Target, a pyridoxamine 5'-phosphate oxidase family protein from Propionibacteriaceae: MSDTDKSPEGRAPEERAPEESGRFSALAVDECLELLRTHQIGRIGWQGSEGPTILPVTYLVHAGRVLFRTSADGVLAELERGGEVAFEVDDFDLDTQTGWSVVVRGGAAAPVDLRDVPGGLPEPWAGGARDQVICLSIERITGRIVSRGD

Starting design, a 93-residue minibinder: MSEKDRKSLEIMEQAMKDLREIAKNSPELAEMVKSVLNNPYVKGLMAAGNLSAIRMLALYLWPLRDQFKDKKAAKEWKRVVGKLINKIIDLDQ

Backbone model:
């Protein structure tokens, strides 16, 4: 049985309920940002035209924003219309049931100036002939480290 | 120093002891432990010894499990770092 508390500072903390679920420790904002900076694969989630949608992407962090490429203008337009979107990164090990997750929330849009896009931005796995760069602002970030504790 | 900070230092010291113990089990573990203990970032975390430092240490050590070619070495690494993570969660509750 675990009984856990508080999100990292900088955003209103989330209240927690106990259960037979796993145990965790909340990560501070700086810890979440470091994890985000040091990983390359995440999932962006939004309310799409066909319902809730999740897209795995390769990304990087630049100038305090998450940047990734995707094909087709339809995705960018949906992200801009949807308001706040979610982006998640994790690293779990099934054998030990141990790992961490980070969730970013913010708005997604095209970059204001393409000169601000860094060289080496990862290409999408299923890239089209013409990809668009999408910037996700980091308006709220939370994370936790978890283990089943045996 | 706070009670949490005192306990955090104890957890940090036990983690370092555990790492030194598994270093005896294979050349891959010995090399990784040597690299970690000589890393200035890790030395800084050891010197700080507070709850944030032990969380950052765990976050630094955890992805290194993927760098072992020998699965037995990886399992030993995961056991030690998993123990550290569980102690952090226990302290934070």
């Amino acid at each position: 049985m675990s009984d856990t508390d508080k999100s990292p500072e900088g955003r209103a903390p989330e209240e927690r309920a106990p259960e037979e679920s796993g145990r965790f420790s909340a990560l501070a904002v700086d810890e979440c940002l470091e994890l985000l900076r040091t990983h390359q694969i995440g999932r962006i989630g939004w309310q799409g035209s066909e319902g809730p949608t999740i897209l795995p992407v390769t990304y990087l962090v630049h100038a305090g924003r998450v940047l990734f490429r995707t094909s087709a203008d339809g995705v960018l337009a949906e992200l801009e219309r949807g308001g706040e979107v979610a982006f998640e990164v994790d690293d779990f090990d099934l054998d030990t049931q141990t790992g961490w997750s980070v969730v970013v929330r913010g708005g997604a849009a095209a970059p204001v100036d393409l000169r601000d896009v860094p060289g080496g931005l990862p290409e999408p796995w299923a890239g089209g002939a013409r990809d668009q760069v999408i910037c996700l602002s980091i308006e709220r970030i939370t994370g936790r480290i978890v283990s089943r504790g045996d | 120093m706070s009670e949490k900070d005192r306990k955090s230092l104890e957890i940090m010291e036990q983690a370092m002891k555990d790492l030194r113990e598994i270093a005896k089990n294979s050349p891959e573990l010995a090399e990784m432990v040597k690299s970690v203990l000589n890393n200035p970032y890790v030395k800084g975390l050891m010197a700080a010894g507070n709850l944030s430092a032990i969380r950052m240490l765990a976050l630094y050590l955890w992805p290194l499990r993927d760098q072992f070619k020998d699965k037995k070495a990886a399992k030993e690494w995961k056991r030690v770092v998993g123990k550290l993570i569980n102690k952090i969660i226990d302290l934070d509750q």

The site on the target combines a helix bearing E31, E34 and L35, a strand surface that includes R23, F24, T98, W100 and I145 to S147, and an acidic stretch of D91, D93 and D95. The binder meets it with helices 4 and 5. Nothing here was measured: all structures and outcomes are computed predictions.

Round 1 tests I89A in binder helix 5, where the isoleucine rests against target R23, F24, V146 and S147. Predicted affinity falls sharply. The variant cannot be placed on the target with confidence, so its contacts are unknown, but alanine is probably too small to cover this patch.

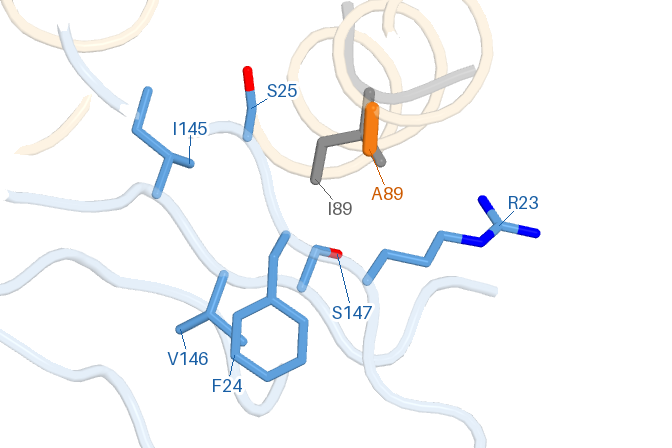
I89A among target R23, F24, S25 and I145 to S147, with the old side chain gray, the new one orange and target residues blue. In every panel, a dashed line is a polar contact in that particular model; a bond that most other predictions lack is treated as absent in the text.

Round 2 makes K78A, also in helix 5, replacing a lysine that forms salt bridges with target D93 and D95. The variant is predicted to bind more weakly. Alanine only grazes target T96, and the loss of a positive charge beside the acidic stretch is the likely cost.

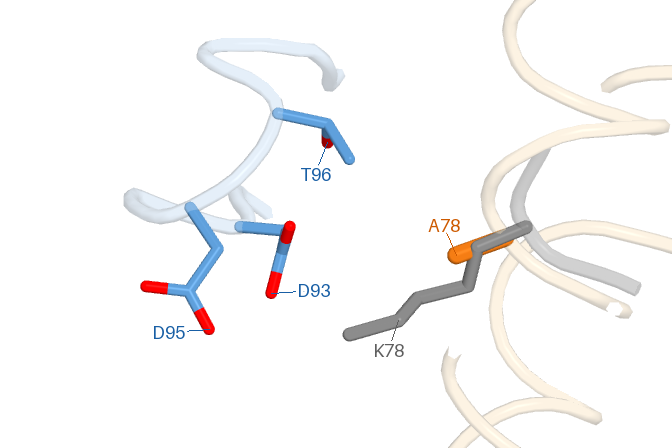
K78A beside target D93, D95 and T96.

In round 3, L59A shortens a helix 4 leucine that lies against target L35 and W100. Predicted affinity rises, and the variant becomes the current lead. Alanine keeps the L35 contact, while binder M56 reaches L35, binder W62 hydrogen-bonds to the target T98 backbone and binder R65 settles against target D93. The smaller residue may let the helix seat differently.

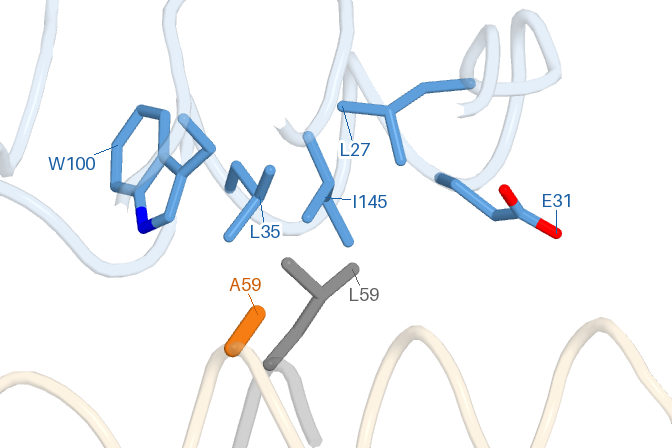
L59A with target L27, E31, L35, W100 and I145.

Round 4 brings R65T to helix 4. The arginine pairs with target D91 and D93 and hydrogen-bonds to the backbone of F92 between them. The mutation is predicted to be very harmful. No reliable complex emerges; a short, neutral threonine presumably cannot replace that network.

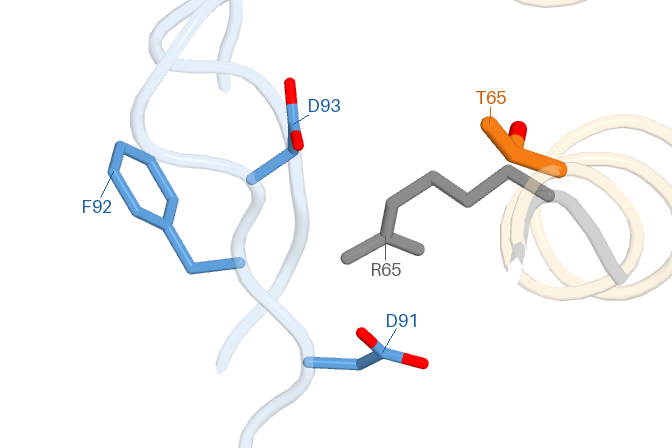
R65T facing target D91, F92 and D93.

Round 5 tries D90M at a helix 5 aspartate that forms a salt bridge with target R23. Predicted affinity falls. Methionine makes only glancing contact with R23, and binder N86 loses its hydrogen bond to target S147. Binder I89 spreads onto target S25 and I145, but this apparently does not repay the lost polar contacts.

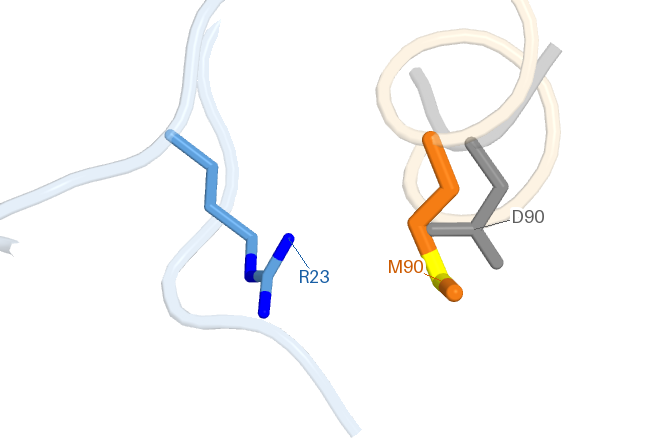
D90M next to target R23.

Round 6 makes R65K, keeping the charge of the arginine that engages target D91, F92 and D93. This design is predicted to bind much more weakly than the current lead. Lysine retains only the D91 salt bridge, and the hydrogen bonds from binder S52 to target E31 and binder W62 to target T98 disappear. Charge alone seems insufficient: arginine's broad guanidinium group can span partners that lysine's amine cannot.

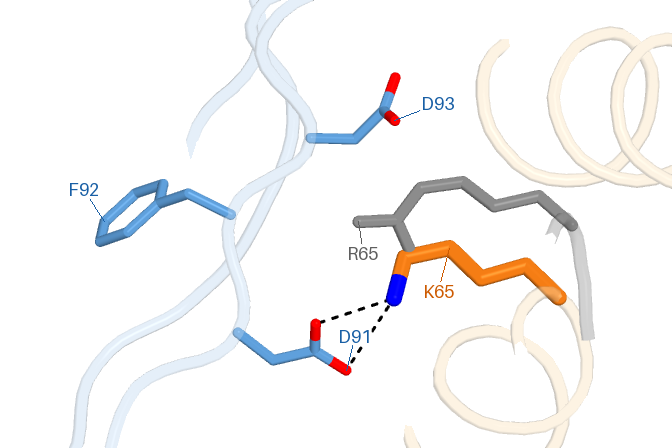
R65K facing target D91, F92 and D93.

In round 7, W77F changes a helix 5 tryptophan with no persistent target contact. The mutation is predicted to be harmful. Phenylalanine also stays off the target, yet binder M56 leaves target L35 and binder W62 loses its hydrogen bond to target T98. The tryptophan may support the binder's own fold, though the contacts do not establish this.

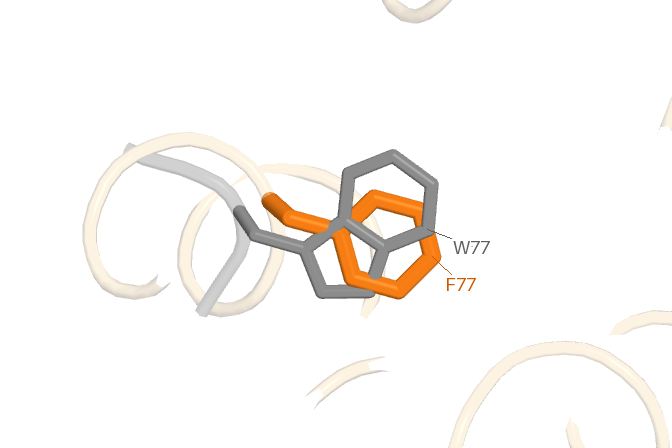
W77F, with no target residue near enough to draw.

Round 8 tests W62F in helix 4. The tryptophan lies across target D91, D93, T98 and G99 and hydrogen-bonds to the T98 backbone. Predicted affinity rises, making L59A/W62F the current lead. Phenylalanine gives up the hydrogen bond but covers the same residues plus target F92. Binder K78 regains its packing against target D93, and binder D66 no longer sits close to the like-charged target D91. The smaller ring probably fits this surface better.

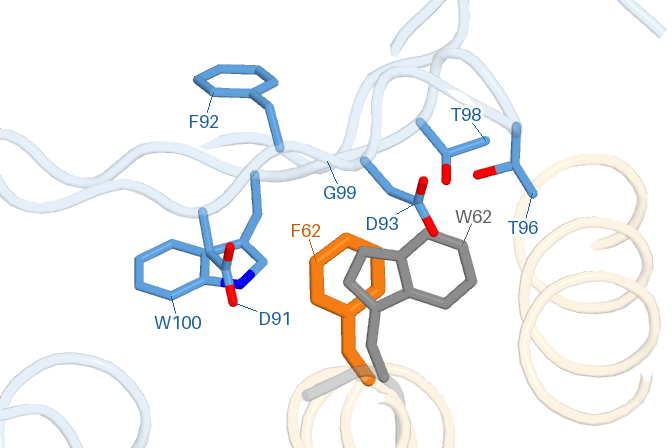
W62F against target D91 to D93, T96 and T98 to W100.

Round 9 follows with F62H, replacing the ring that covers target D91 to D93, T98 and G99. Predicted affinity holds level, and the lead keeps phenylalanine. Histidine still lies against D91 to D93 and hydrogen-bonds to D91 and T98, but loses G99. Polar gains may balance the reduced packing.

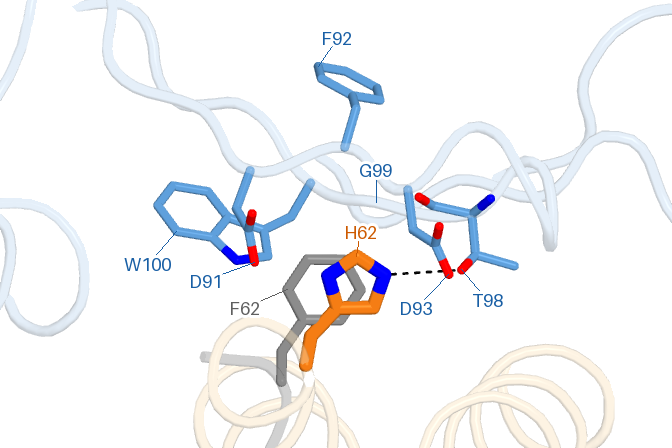
F62H against target D91 to D93 and T98 to W100.

In round 10, G82A adds a methyl group to a helix 5 glycine that just brushes target T98. The variant is predicted to bind more tightly, and the current lead becomes L59A/W62F/G82A. Alanine rests on target T96. It also favors a helix more than glycine does, so both contact and helix stability may contribute.

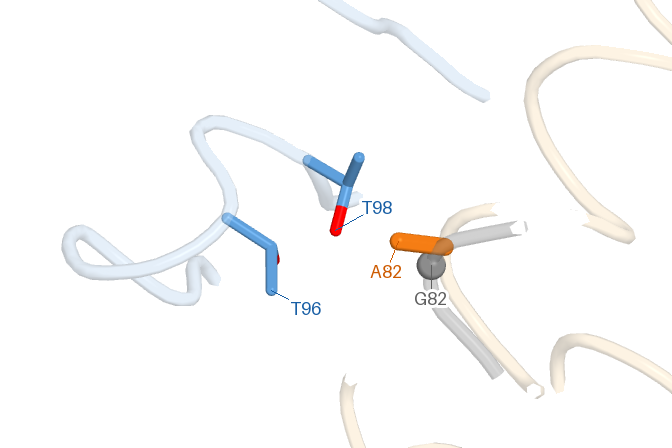
G82A near target T96 and T98.

Round 11 reverses a charge with D66K, at a helix 4 position with no lasting target contact in the lead. The mutation is predicted to be harmless but no help, and is not kept. Lysine forms a salt bridge with target D91, and binder F62 reaches target W100. The new ion pair may gain little over contact with water.

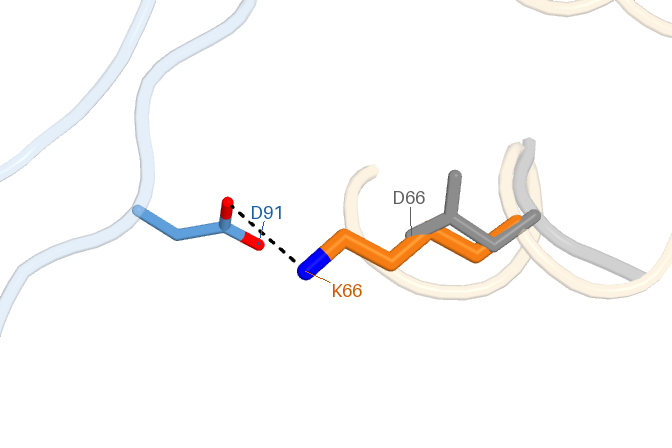
D66K beside target D91.

Round 12 makes I11L in helix 1, where the isoleucine lies away from the target. Predicted affinity is essentially unchanged, and the lead stands. Leucine does not engage the target either, as one might expect of a conservative swap outside the interface.

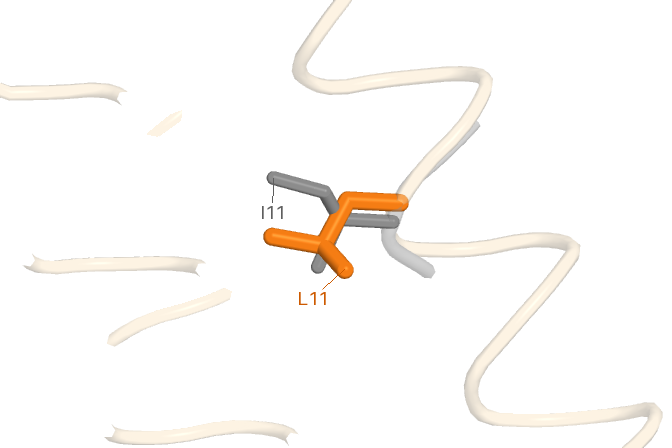
I11L, with no target residue within drawing range.

Round 13 tries A82Q, lengthening the side chain that touches target T96. The variant is predicted to bind about as tightly, so alanine stays. Glutamine keeps the contact and adds a hydrogen bond to the T96 backbone. What the two residues share, helix preference and packing on T96, probably matters more than that bond.

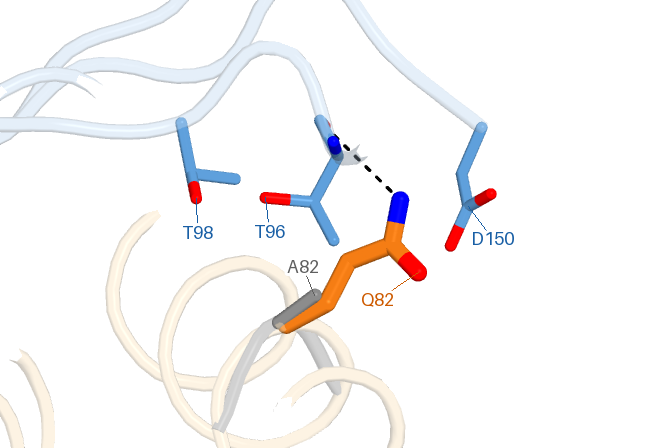
A82Q near target T96, T98 and D150.

In round 14, R65E puts an acid in place of the arginine that holds target D91, D93 and the F92 backbone. Predicted affinity falls. Glutamate finds no stable partner and is probably repelled by the aspartates. The contacts do not explain why the drop is smaller than with lysine or threonine, which were compared with an earlier lead.

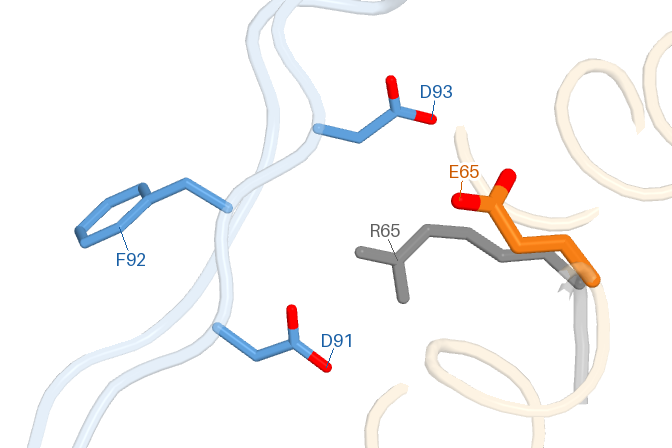
R65E facing target D91, F92 and D93.

Round 15 restores a starting residue with A59L, where alanine touches only target L35. Predicted affinity hardly moves, and the lead retains alanine. Leucine reaches target L27, L35, W100 and I145 without evident benefit. Read with round 3, this suggests that alanine's advantage depends on its surroundings, perhaps on which ring occupies binder position 62.

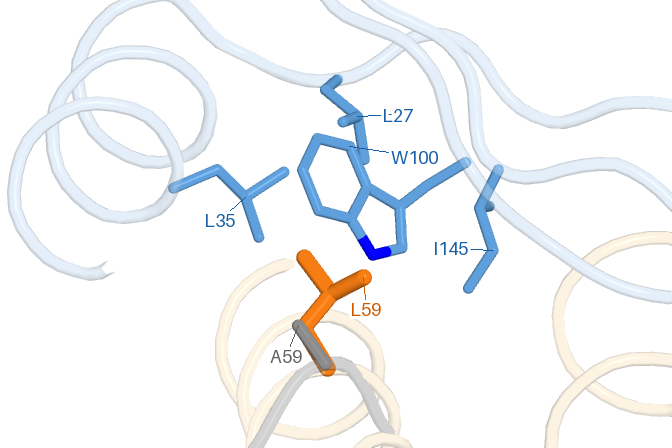
A59L with target L27, L35, W100 and I145.

Round 16 introduces A74K at a helix 5 alanine that has no regular contact with the target. The mutation is predicted to be neutral and is left out. Lysine finds no consistent partner, and binder K78 loses its packing on target D93 while keeping its salt bridges. The added charge is probably too distant to matter.

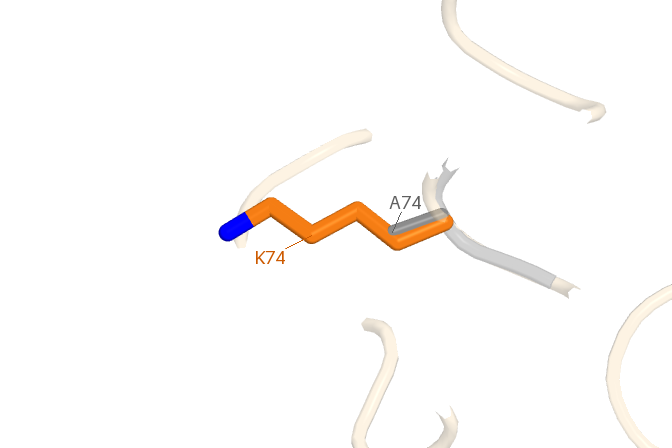
A74K, with no target residue close enough to show.

Round 17 tests P63I in helix 4, where proline lightly touches target D91. Predicted affinity stays about the same, and so does the lead. Isoleucine leans on target T38 and H39, and binder Y41 hydrogen-bonds to target E34. However, binder D66 again approaches target D91, and their repulsion may offset the gains.

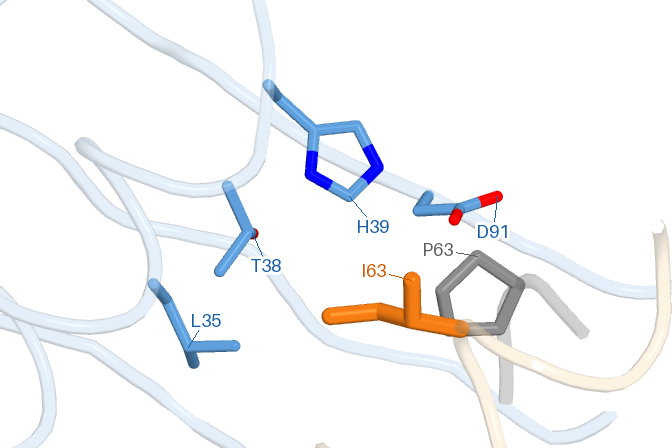
P63I with target L35, T38, H39 and D91.

Round 18 makes K78N, replacing the lysine that lies along target D93 and pairs with both D93 and D95. The variant is predicted to bind more weakly. Asparagine contacts target T96 but forms no salt bridge. As with alanine, the likely problem is a short, neutral side chain opposite an acidic surface.

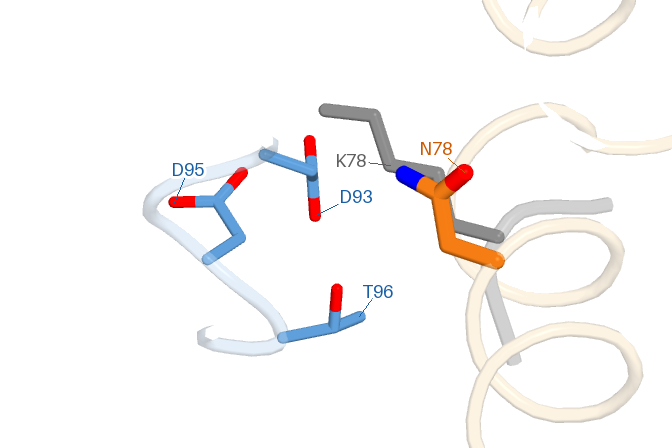
K78N beside target D93, D95 and T96.

The best design overall carries L59A/W62F/G82A and, in a confidently modelled complex, is predicted to bind far more tightly than the start: MSEKDRKSLEIMEQAMKDLREIAKNSPELAEMVKSVLNNPYVKGLMAAGNLSAIRMLAAYLFPLRDQFKDKKAAKEWKRVVAKLINKIIDLDQ

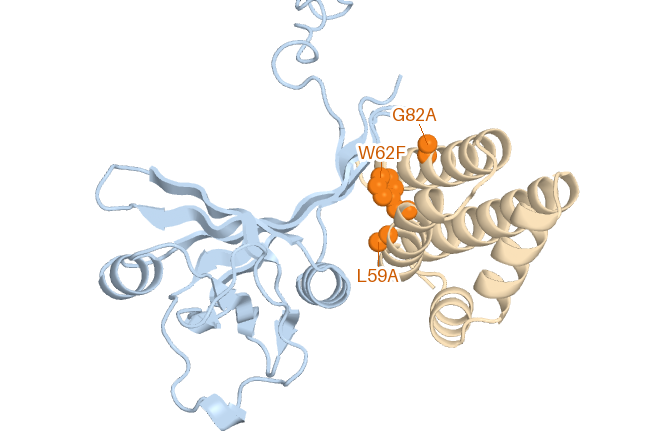
The final complex, with the target pale blue, the binder pale orange and the side chains of L59A/W62F/G82A as orange spheres.

The predictions favor a binder that meets the target's acidic stretch with precisely placed positive charges: arginine at binder position 65 for target D91, D93 and the F92 backbone, and lysine at 78 for target D93 and D95. At the other end of the site, they favor a substantial hydrophobic side chain such as isoleucine at binder position 89, against target R23, F24, V146 and S147, and aspartate at 90 to pair with R23.

Between these anchors, the binder is predicted to do best with a compact ring, phenylalanine or histidine, at 62, and with alanine or glutamine instead of glycine at 82, facing target T96. Alanine is enough at binder position 59, and binder W77 is worth keeping although it lies off the interface. The changes to avoid in the binder are replacing R65, even with lysine, trimming I89 to alanine, and neutralizing K78 or D90. Extra positive charge at 66 or 74 and extra hydrophobic bulk at 63 bring no predicted gain.